A two-helix minibinder against a Holdemania PTS transporter subunit

The starting design was a 66-residue minibinder that laid two helices against its target, the PTS N-acetylglucosamine transporter subunit IIBC from Holdemania. The target sequence used may be a single domain of that protein.

Target: MRKFLIATHGTLASGIQNALRIITGEIDRVMVIDAFAGPENPVNQIQIYFDQLNDQDEVIILTDLPGGSVNQMLIRYVKRPQTHLVSGVNLSLVLALILDPGEMDTCSLIRQAIPEARQQMLYINEKVEQMSAELNAFF

Starting design: SDEEQTRATEEALQRTKAFFGTASRNLERAKSAGDKDAYIEAQFGVDFYGPLARKQIKVLEAAARQ

Co-folded model of the target and the binder:
Amino acid sequence: MRKFLIATHGTLASGIQNALRIITGEIDRVMVIDAFAGPENPVNQIQIYFDQLNDQDEVIILTDLPGGSVNQMLIRYVKRPQTHLVSGVNLSLVLALILDPGEMDTCSLIRQAIPEARQQMLYINEKVEQMSAELNAFF
Amino acid sequence: SDEEQTRATEEALQRTKAFFGTASRNLERAKSAGDKDAYIEAQFGVDFYGPLARKQIKVLEAAARQ
Repeated sequence: MRKFLIATHGTLASGIQNALRIITGEIDRVMVIDAFAGPENPVNQIQIYFDQLNDQDEVIILTDLPGGSVNQMLIRYVKRPQTHLVSGVNLSLVLALILDPGEMDTCSLIRQAIPEARQQMLYINEKVEQMSAELNAFF
Repeated sequence: SDEEQTRATEEALQRTKAFFGTASRNLERAKSAGDKDAYIEAQFGVDFYGPLARKQIKVLEAAARQ
């Protein structure tokens, strides 16, 4: 099964998980680590997560800051078979990854999803101005 | 649970499908009224959310048949 681990500084991971549940109904494939949000040691939380995986499971790990402490804790897991690490997580990135019908291999999916997520970062004021100018031709 | 997952999938699917009907009605009303601001609001949804919504419907319909 393709599974997702979202690991972030603070409760960002839980916030993304909650939004995913609302938008897609996804409950079972997403686990979160809200690092430094409580007394639990993130290194131990990560170890427990990986210890509970089945051999057939494929994992996409999504972290916040590239090279940050959370990302650093997870880098060693890229050696694990069927394990992928992506930084710079946001809601659009996770949506692009999770709404795959399972036909694409995971590396190709990740390579496609990253630019798709970046394209959702828009300065809306400019988009509204562009649409308004286009509508002047019809109105 | 499996029951929770099924319900969550069906609710998300219903909300996503309703988007396109609502967008169509809003565009037609805005056009008829000459309401440029309302047209931009509805058309923005179609242009930027519409592709995601289509992808969601396809995936969620496949999940609901399981």

All structures and binding effects described here were computed, and would need experiments to confirm them.

The binder's first helix followed target residues Ile22 to Ile27, where a helix runs into a loop. Binder Gln5 and Arg15 hydrogen-bonded to the backbone there, while Ala8 and Ala12 lay against it. On the binder's second helix, Lys36, Tyr39, Ile40, Gln43, Phe44 and Phe48 covered a largely nonpolar target surface between Leu122 and Phe139. Farther along, binder Leu52, Lys55, Gln56 and Val59 gathered around target Leu99, and Lys55 formed a salt bridge with target Glu116.

1. T9Y+R15K was predicted to strengthen binding to the target. Binder Thr9 had only grazed target Gly25, whereas the longer tyrosine rested on it and hydrogen-bonded to target Glu26. Binder Lys15 gave up the arginine's bond to the backbone of target Ile22. Elsewhere, binder Gln5 gained a bond to the backbone of target Asp28, and binder Lys36 reached target Phe139. The tyrosine seemed the likelier source of the gain, though neither edit was tested alone. Both were carried forward in what became the current lead.

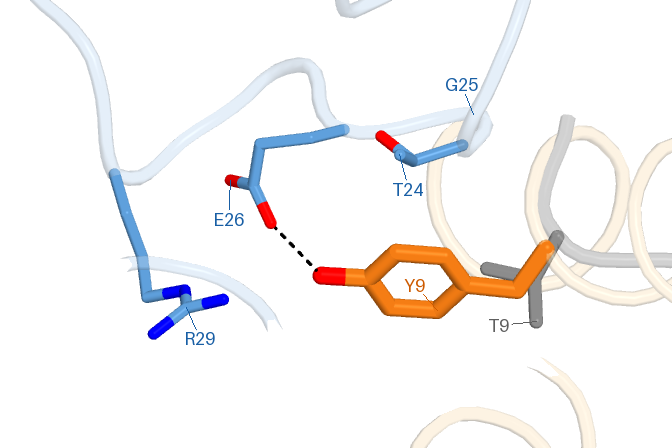
T9Y is shown with target Thr24, Gly25, Glu26 and Arg29, with the old side chain in gray, the new one in orange and target residues in blue. In every panel, a dashed line is a polar contact in that particular model; only those that persist from model to model count as bonds in the text.

2. The Y9S+F48I form of the binder was predicted to grip the target less tightly than the current lead. It could not be placed reliably, so its contacts were unknown. Serine was probably too short to replace the tyrosine at target Gly25 and Glu26, and isoleucine removed the ring that had lain on target Leu122.

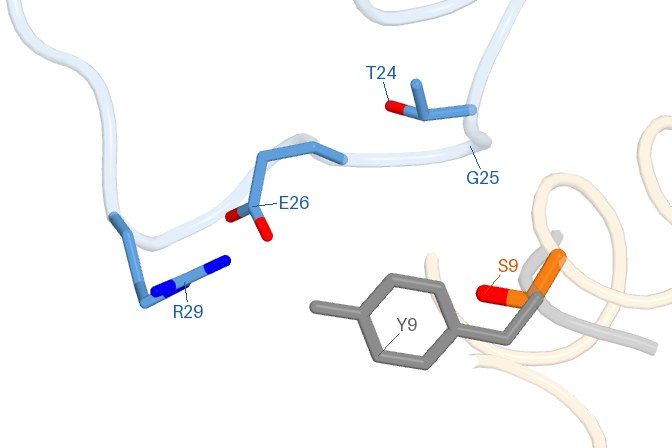
Y9S is shown beside target Thr24, Gly25, Glu26 and Arg29.

3. F44E+K55R was expected to weaken the complex greatly, and no dependable arrangement emerged. Binder Phe44 had nestled among target Ile124, Lys127, Val128 and Met131, where a carboxylate would probably be costly to bury. Arginine preserved the charge that binder Lys55 had offered target Glu116, making it the less likely cause.

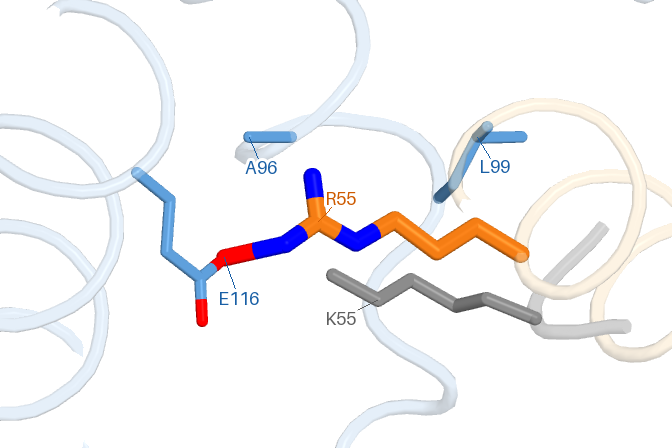
K55R is shown with target Ala96, Leu99 and Glu116.

4. Y9E+V59I weakened predicted binding and left the binder's placement uncertain. Glutamate replaced the binder's hydrogen-bonding tyrosine with a negative charge that target Glu26 may have repelled. Isoleucine added bulk where binder Val59 had met target Leu99 and Asp100, but the two effects could not be separated.

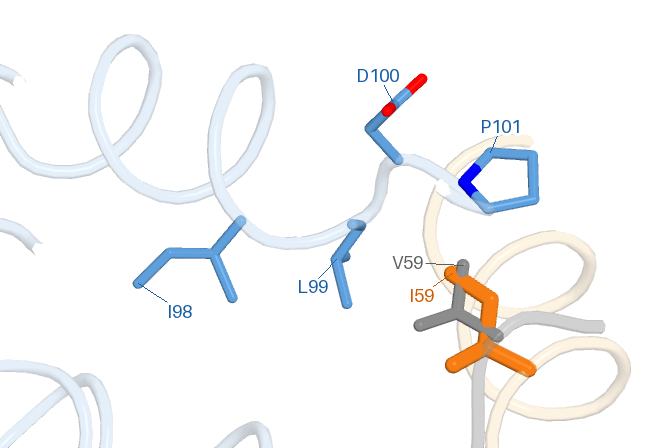
V59I is shown with target Ile98, Leu99, Asp100 and Pro101.

5. The E4Y+A8Q form was modelled as gripping the target about as tightly as the current lead. Binder Tyr4 lay on target Ile27 and binder Gln8 on target Gly25, just as their predecessors had. The larger side chains were apparently accommodated without finding new partners, and they were not kept.

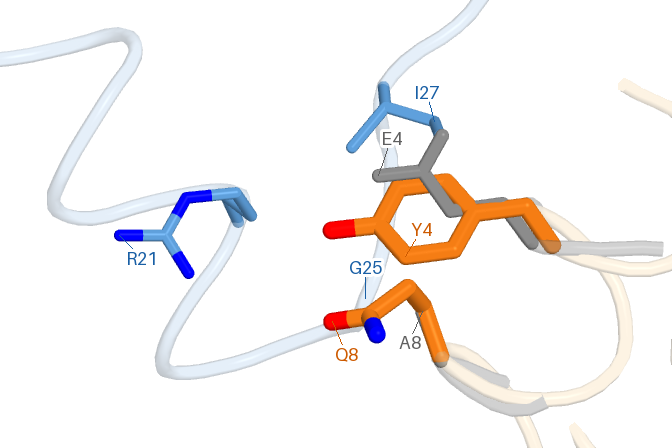
E4Y and A8Q are shown with target Arg21, Gly25 and Ile27.

6. F19N+E41K was expected to strengthen the complex greatly. Neither position touched the target steadily before or after, so direct contacts did not explain the gain. The second helix did engage differently: binder Leu52 moved from target Leu99 to Ile23, and binder Lys58 and Ala62 reached target Pro101. Binder Phe48 and Gln56 left target Leu122 and Leu99, respectively. The edits may have altered how the helices settled together. Both were carried forward, and this variant became the current lead.

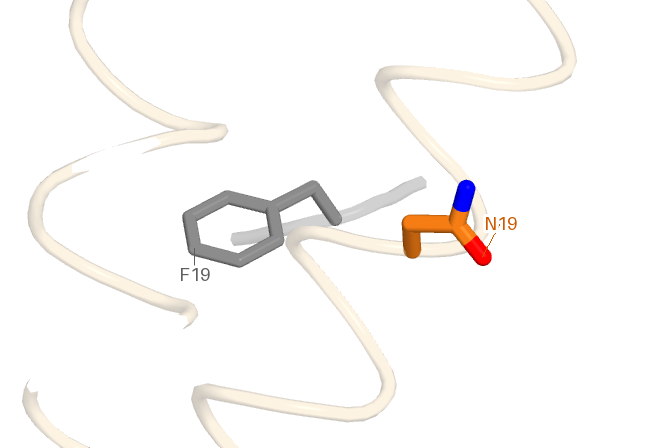
F19N is shown with no target residue near enough to be drawn.

7. Q43L+L52P sharply weakened predicted binding, and no trustworthy bound structure was obtained. Binder Gln43 had rested on target Met131, and binder Leu52 on target Ile23. Proline cannot donate the backbone hydrogen bond that a helix needs, so it plausibly distorted the second helix and obscured any effect of the new leucine.

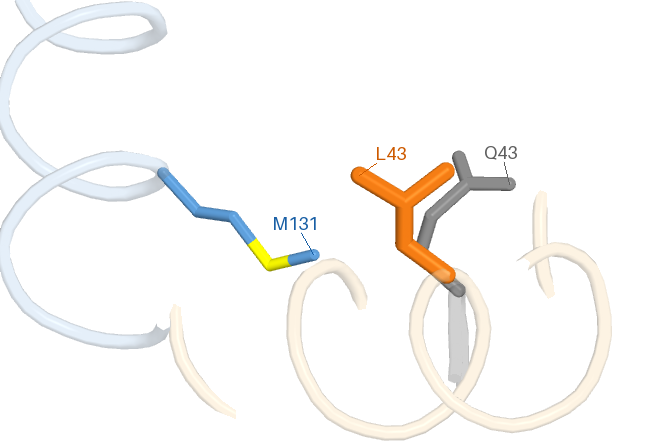
Q43L is shown beside target Met131.

8. The Q5R+K31I form was predicted to hold the target far less tightly. Binder Gln5 had hydrogen-bonded to the backbone of target Gly25, Ile27 and Asp28, and arginine traded that network for a salt bridge to Asp28. Binder position 31 made no lasting contact in either form. This suggested that a charge pair was a poor substitute for an amide fitted to the loop.

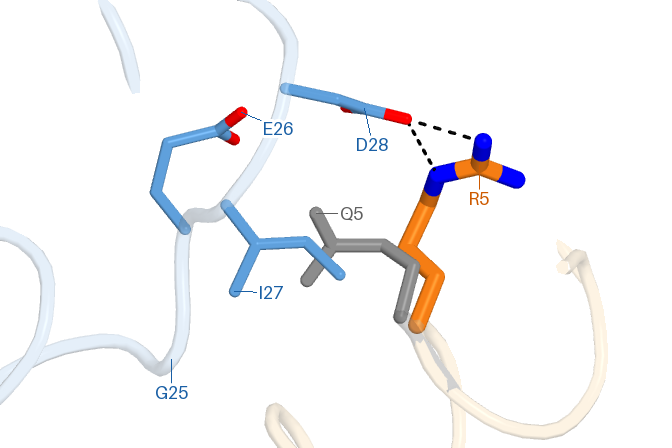
Q5R is shown with target Gly25, Glu26, Ile27 and Asp28.

9. Q5Y+A62V was expected to weaken the complex greatly. Binder Tyr5 hydrogen-bonded to target Glu26 and Arg29, and binder Tyr9 also reached that arginine, but the glutamine's backbone bonds were gone. Binder Val62 stayed on target Pro101, as alanine had. The new polar contacts apparently did not repay the lost hold on the backbone.

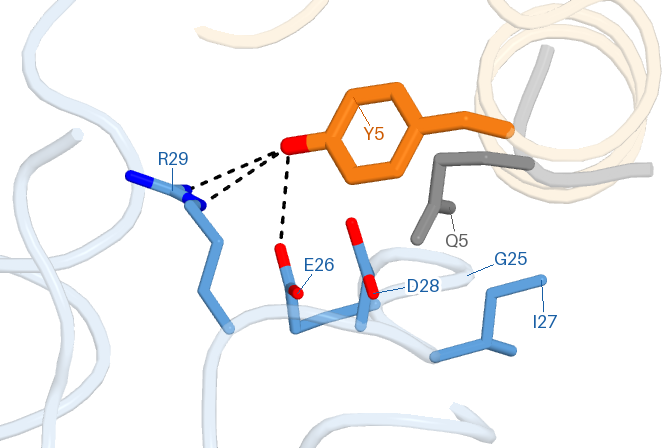
Q5Y is shown with target Gly25, Glu26, Ile27, Asp28 and Arg29.

10. K31R+V59H left predicted binding essentially unchanged. Binder His59 kept the valine's contact with target Leu99 and added a hydrogen bond to target Arg29. Binder Gln56 returned to that leucine, while binder Arg31 remained outside the interface. The new bond may only have offset the cost of taking polar groups out of water, and the current lead was retained.

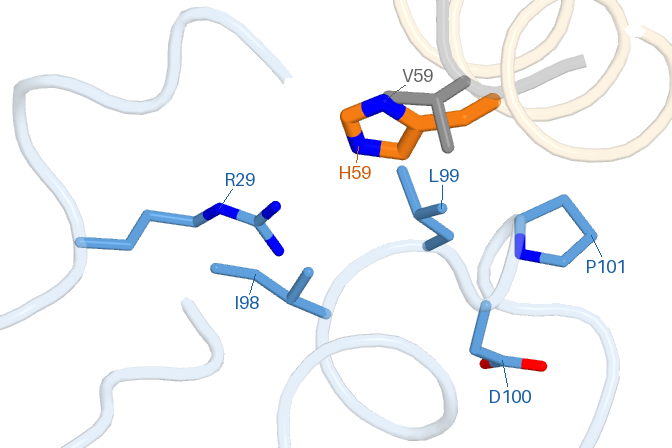
V59H is shown with target Arg29, Ile98, Leu99, Asp100 and Pro101.

11. The Y9N+D35S form was computed to grip the target far less tightly. Binder Asn9 only skimmed target Thr24, Gly25 and Glu26, losing the tyrosine's packing and hydrogen bond, and binder Gln5 no longer lay against target Asp28. Binder position 35 merely brushed target Phe139 either way. The contacts pointed to the missing tyrosine, although an effect of serine on the binder's own loop remained possible.

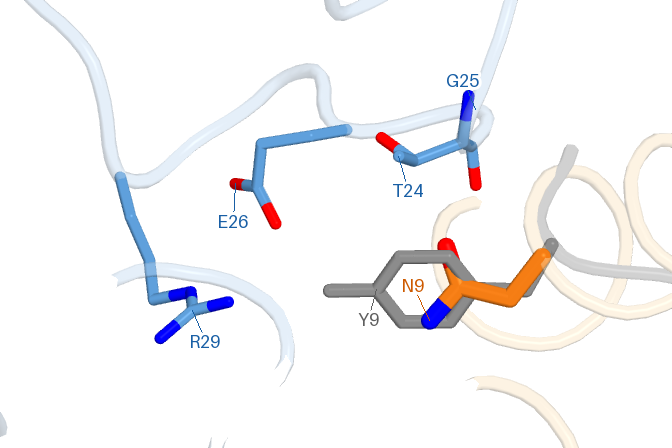
Y9N is shown with target Thr24, Gly25, Glu26 and Arg29.

12. A12T+V59W was expected to weaken the complex. Binder Thr12 added contact with target Ile23 and a bond to the backbone of target Thr24, while binder Trp59 spanned target Arg29 and Leu99. Binder Gln5 and Tyr9 also gained packing, but binder Asp2 came close to the like-charged target Asp28. That repulsion, or strain from the larger side chains, may have outweighed the extra contacts.

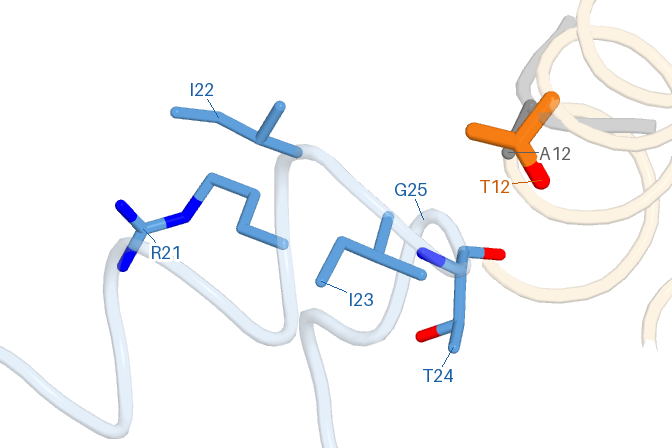
A12T is shown with target Arg21, Ile22, Ile23, Thr24 and Gly25.

13. E4A+A30M greatly weakened predicted binding, and the binder found no well-defined position. Binder Glu4 had made only glancing contact with target Ile27, as had binder Ala30 with target Phe139. Such marginal contacts did not account for so large a loss.

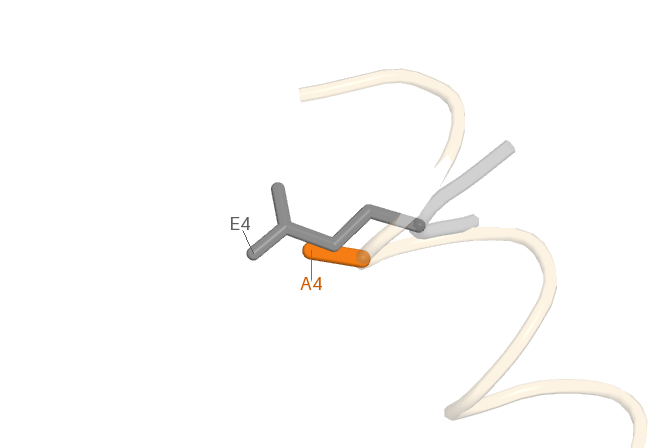
E4A is shown with no target residue within drawing range.

14. The Y9W+F44W form was predicted to grip the target less tightly. Binder Trp9 still hydrogen-bonded to target Glu26 but no longer covered Gly25. Binder Trp44 and Ile40 both lost target Val128, and binder Lys36 lost target Phe139. Being aromatic was apparently not enough, as one or both of the larger rings seemed to spoil the fit.

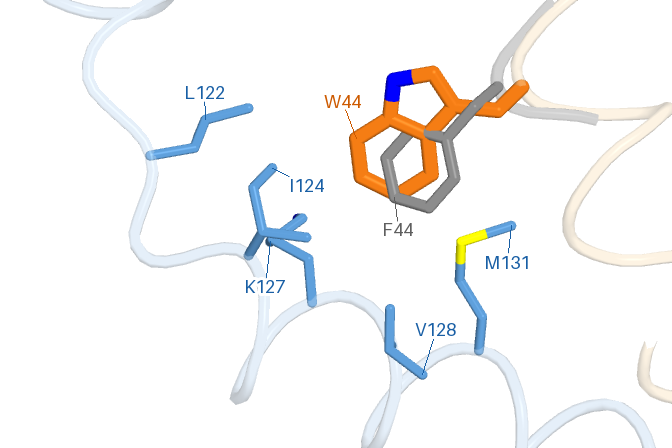
F44W is shown with target Leu122, Ile124, Lys127, Val128 and Met131.

15. Q5F+D35K was expected to weaken the complex severely. Binder Phe5, whose ring could not reproduce the glutamine's backbone hydrogen bonds, only grazed target Glu26 and Arg29. Binder Lys35 lost the aspartate's faint contact with target Phe139. The result agreed with the earlier replacements of binder Gln5 and suggested a need for its amide.

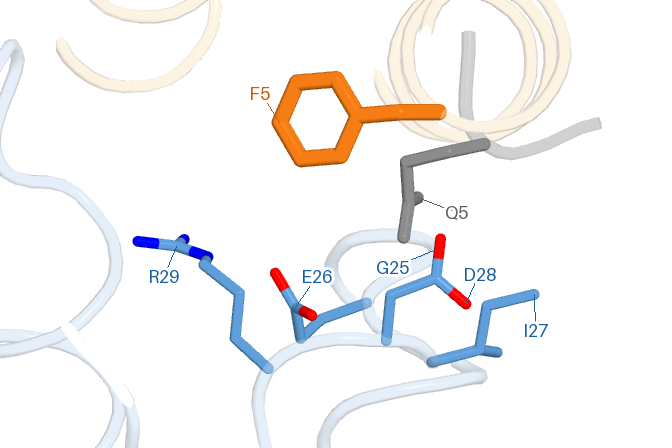
Q5F is shown with target Gly25, Glu26, Ile27, Asp28 and Arg29.

16. K36R+F44E weakened predicted binding. Binder Arg36 kept target Leu135 and Asn136 but let go of Ser132 and Phe139. Binder Glu44 scarcely met the patch that phenylalanine had covered, binder Ile40 lost target Val128, and binder Asp2 approached target Asp28. Poorer nonpolar packing was a plausible cause, and either edit could have contributed.

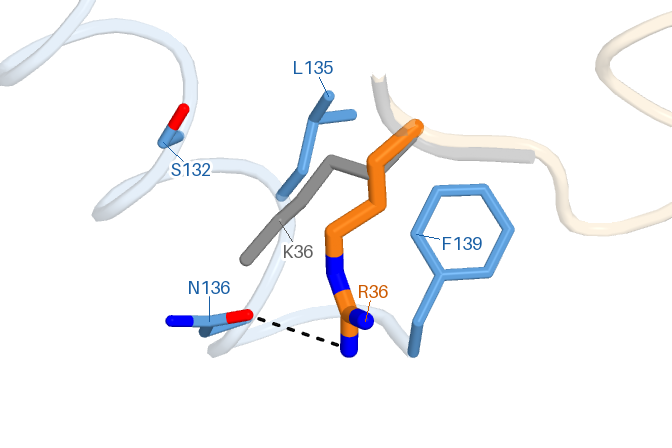
K36R is shown with target Ser132, Leu135, Asn136 and Phe139.

The best design overall was variant 6, which carried T9Y+R15K+F19N+E41K. It was predicted to bind far better than the starting design, and its interface was modelled with confidence.

Final design: SDEEQTRAYEEALQKTKANFGTASRNLERAKSAGDKDAYIKAQFGVDFYGPLARKQIKVLEAAARQ

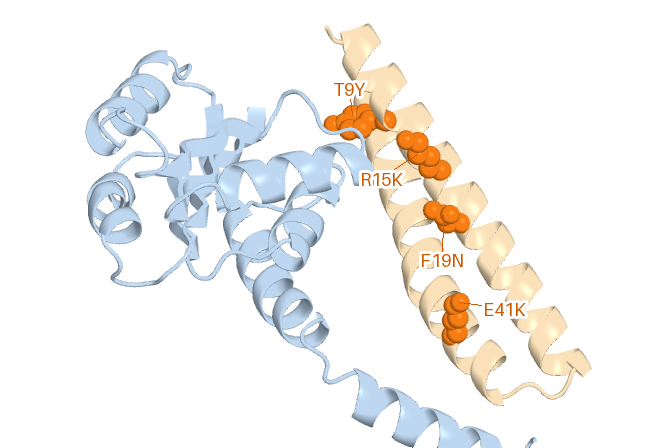
The final complex is shown with the target in pale blue, the binder in pale orange and the side chains changed by T9Y+R15K+F19N+E41K as orange spheres.

Because the edits came in pairs, the preferences of single positions remained inferences. At the target loop from Gly25 to Asp28, the predictions favored glutamine at binder position 5 to bond with the backbone, and tyrosine at position 9 to cover target Gly25 and reach Glu26. Every variant that replaced either one fared worse. Alanine sufficed at binder positions 8 and 12.

Along the target surface from Ile124 to Phe139, the predictions favored phenylalanine at binder position 44, flanked by the packing of Tyr39 and Ile40, and lysine at position 36 for both packing and hydrogen bonds. Near target Leu99 and Pro101, binder Lys55, Lys58, Val59 and Ala62 completed the interface, and variants with more bulk at 59 or 62 brought no gain. Binder Asn19 and Lys41 were favored as a pair despite lying outside the contact surface. The predictions argued against acidic or oversized side chains at binder positions 9 and 44, proline within the second helix, and trading the hold on the target loop's backbone for other polar contacts.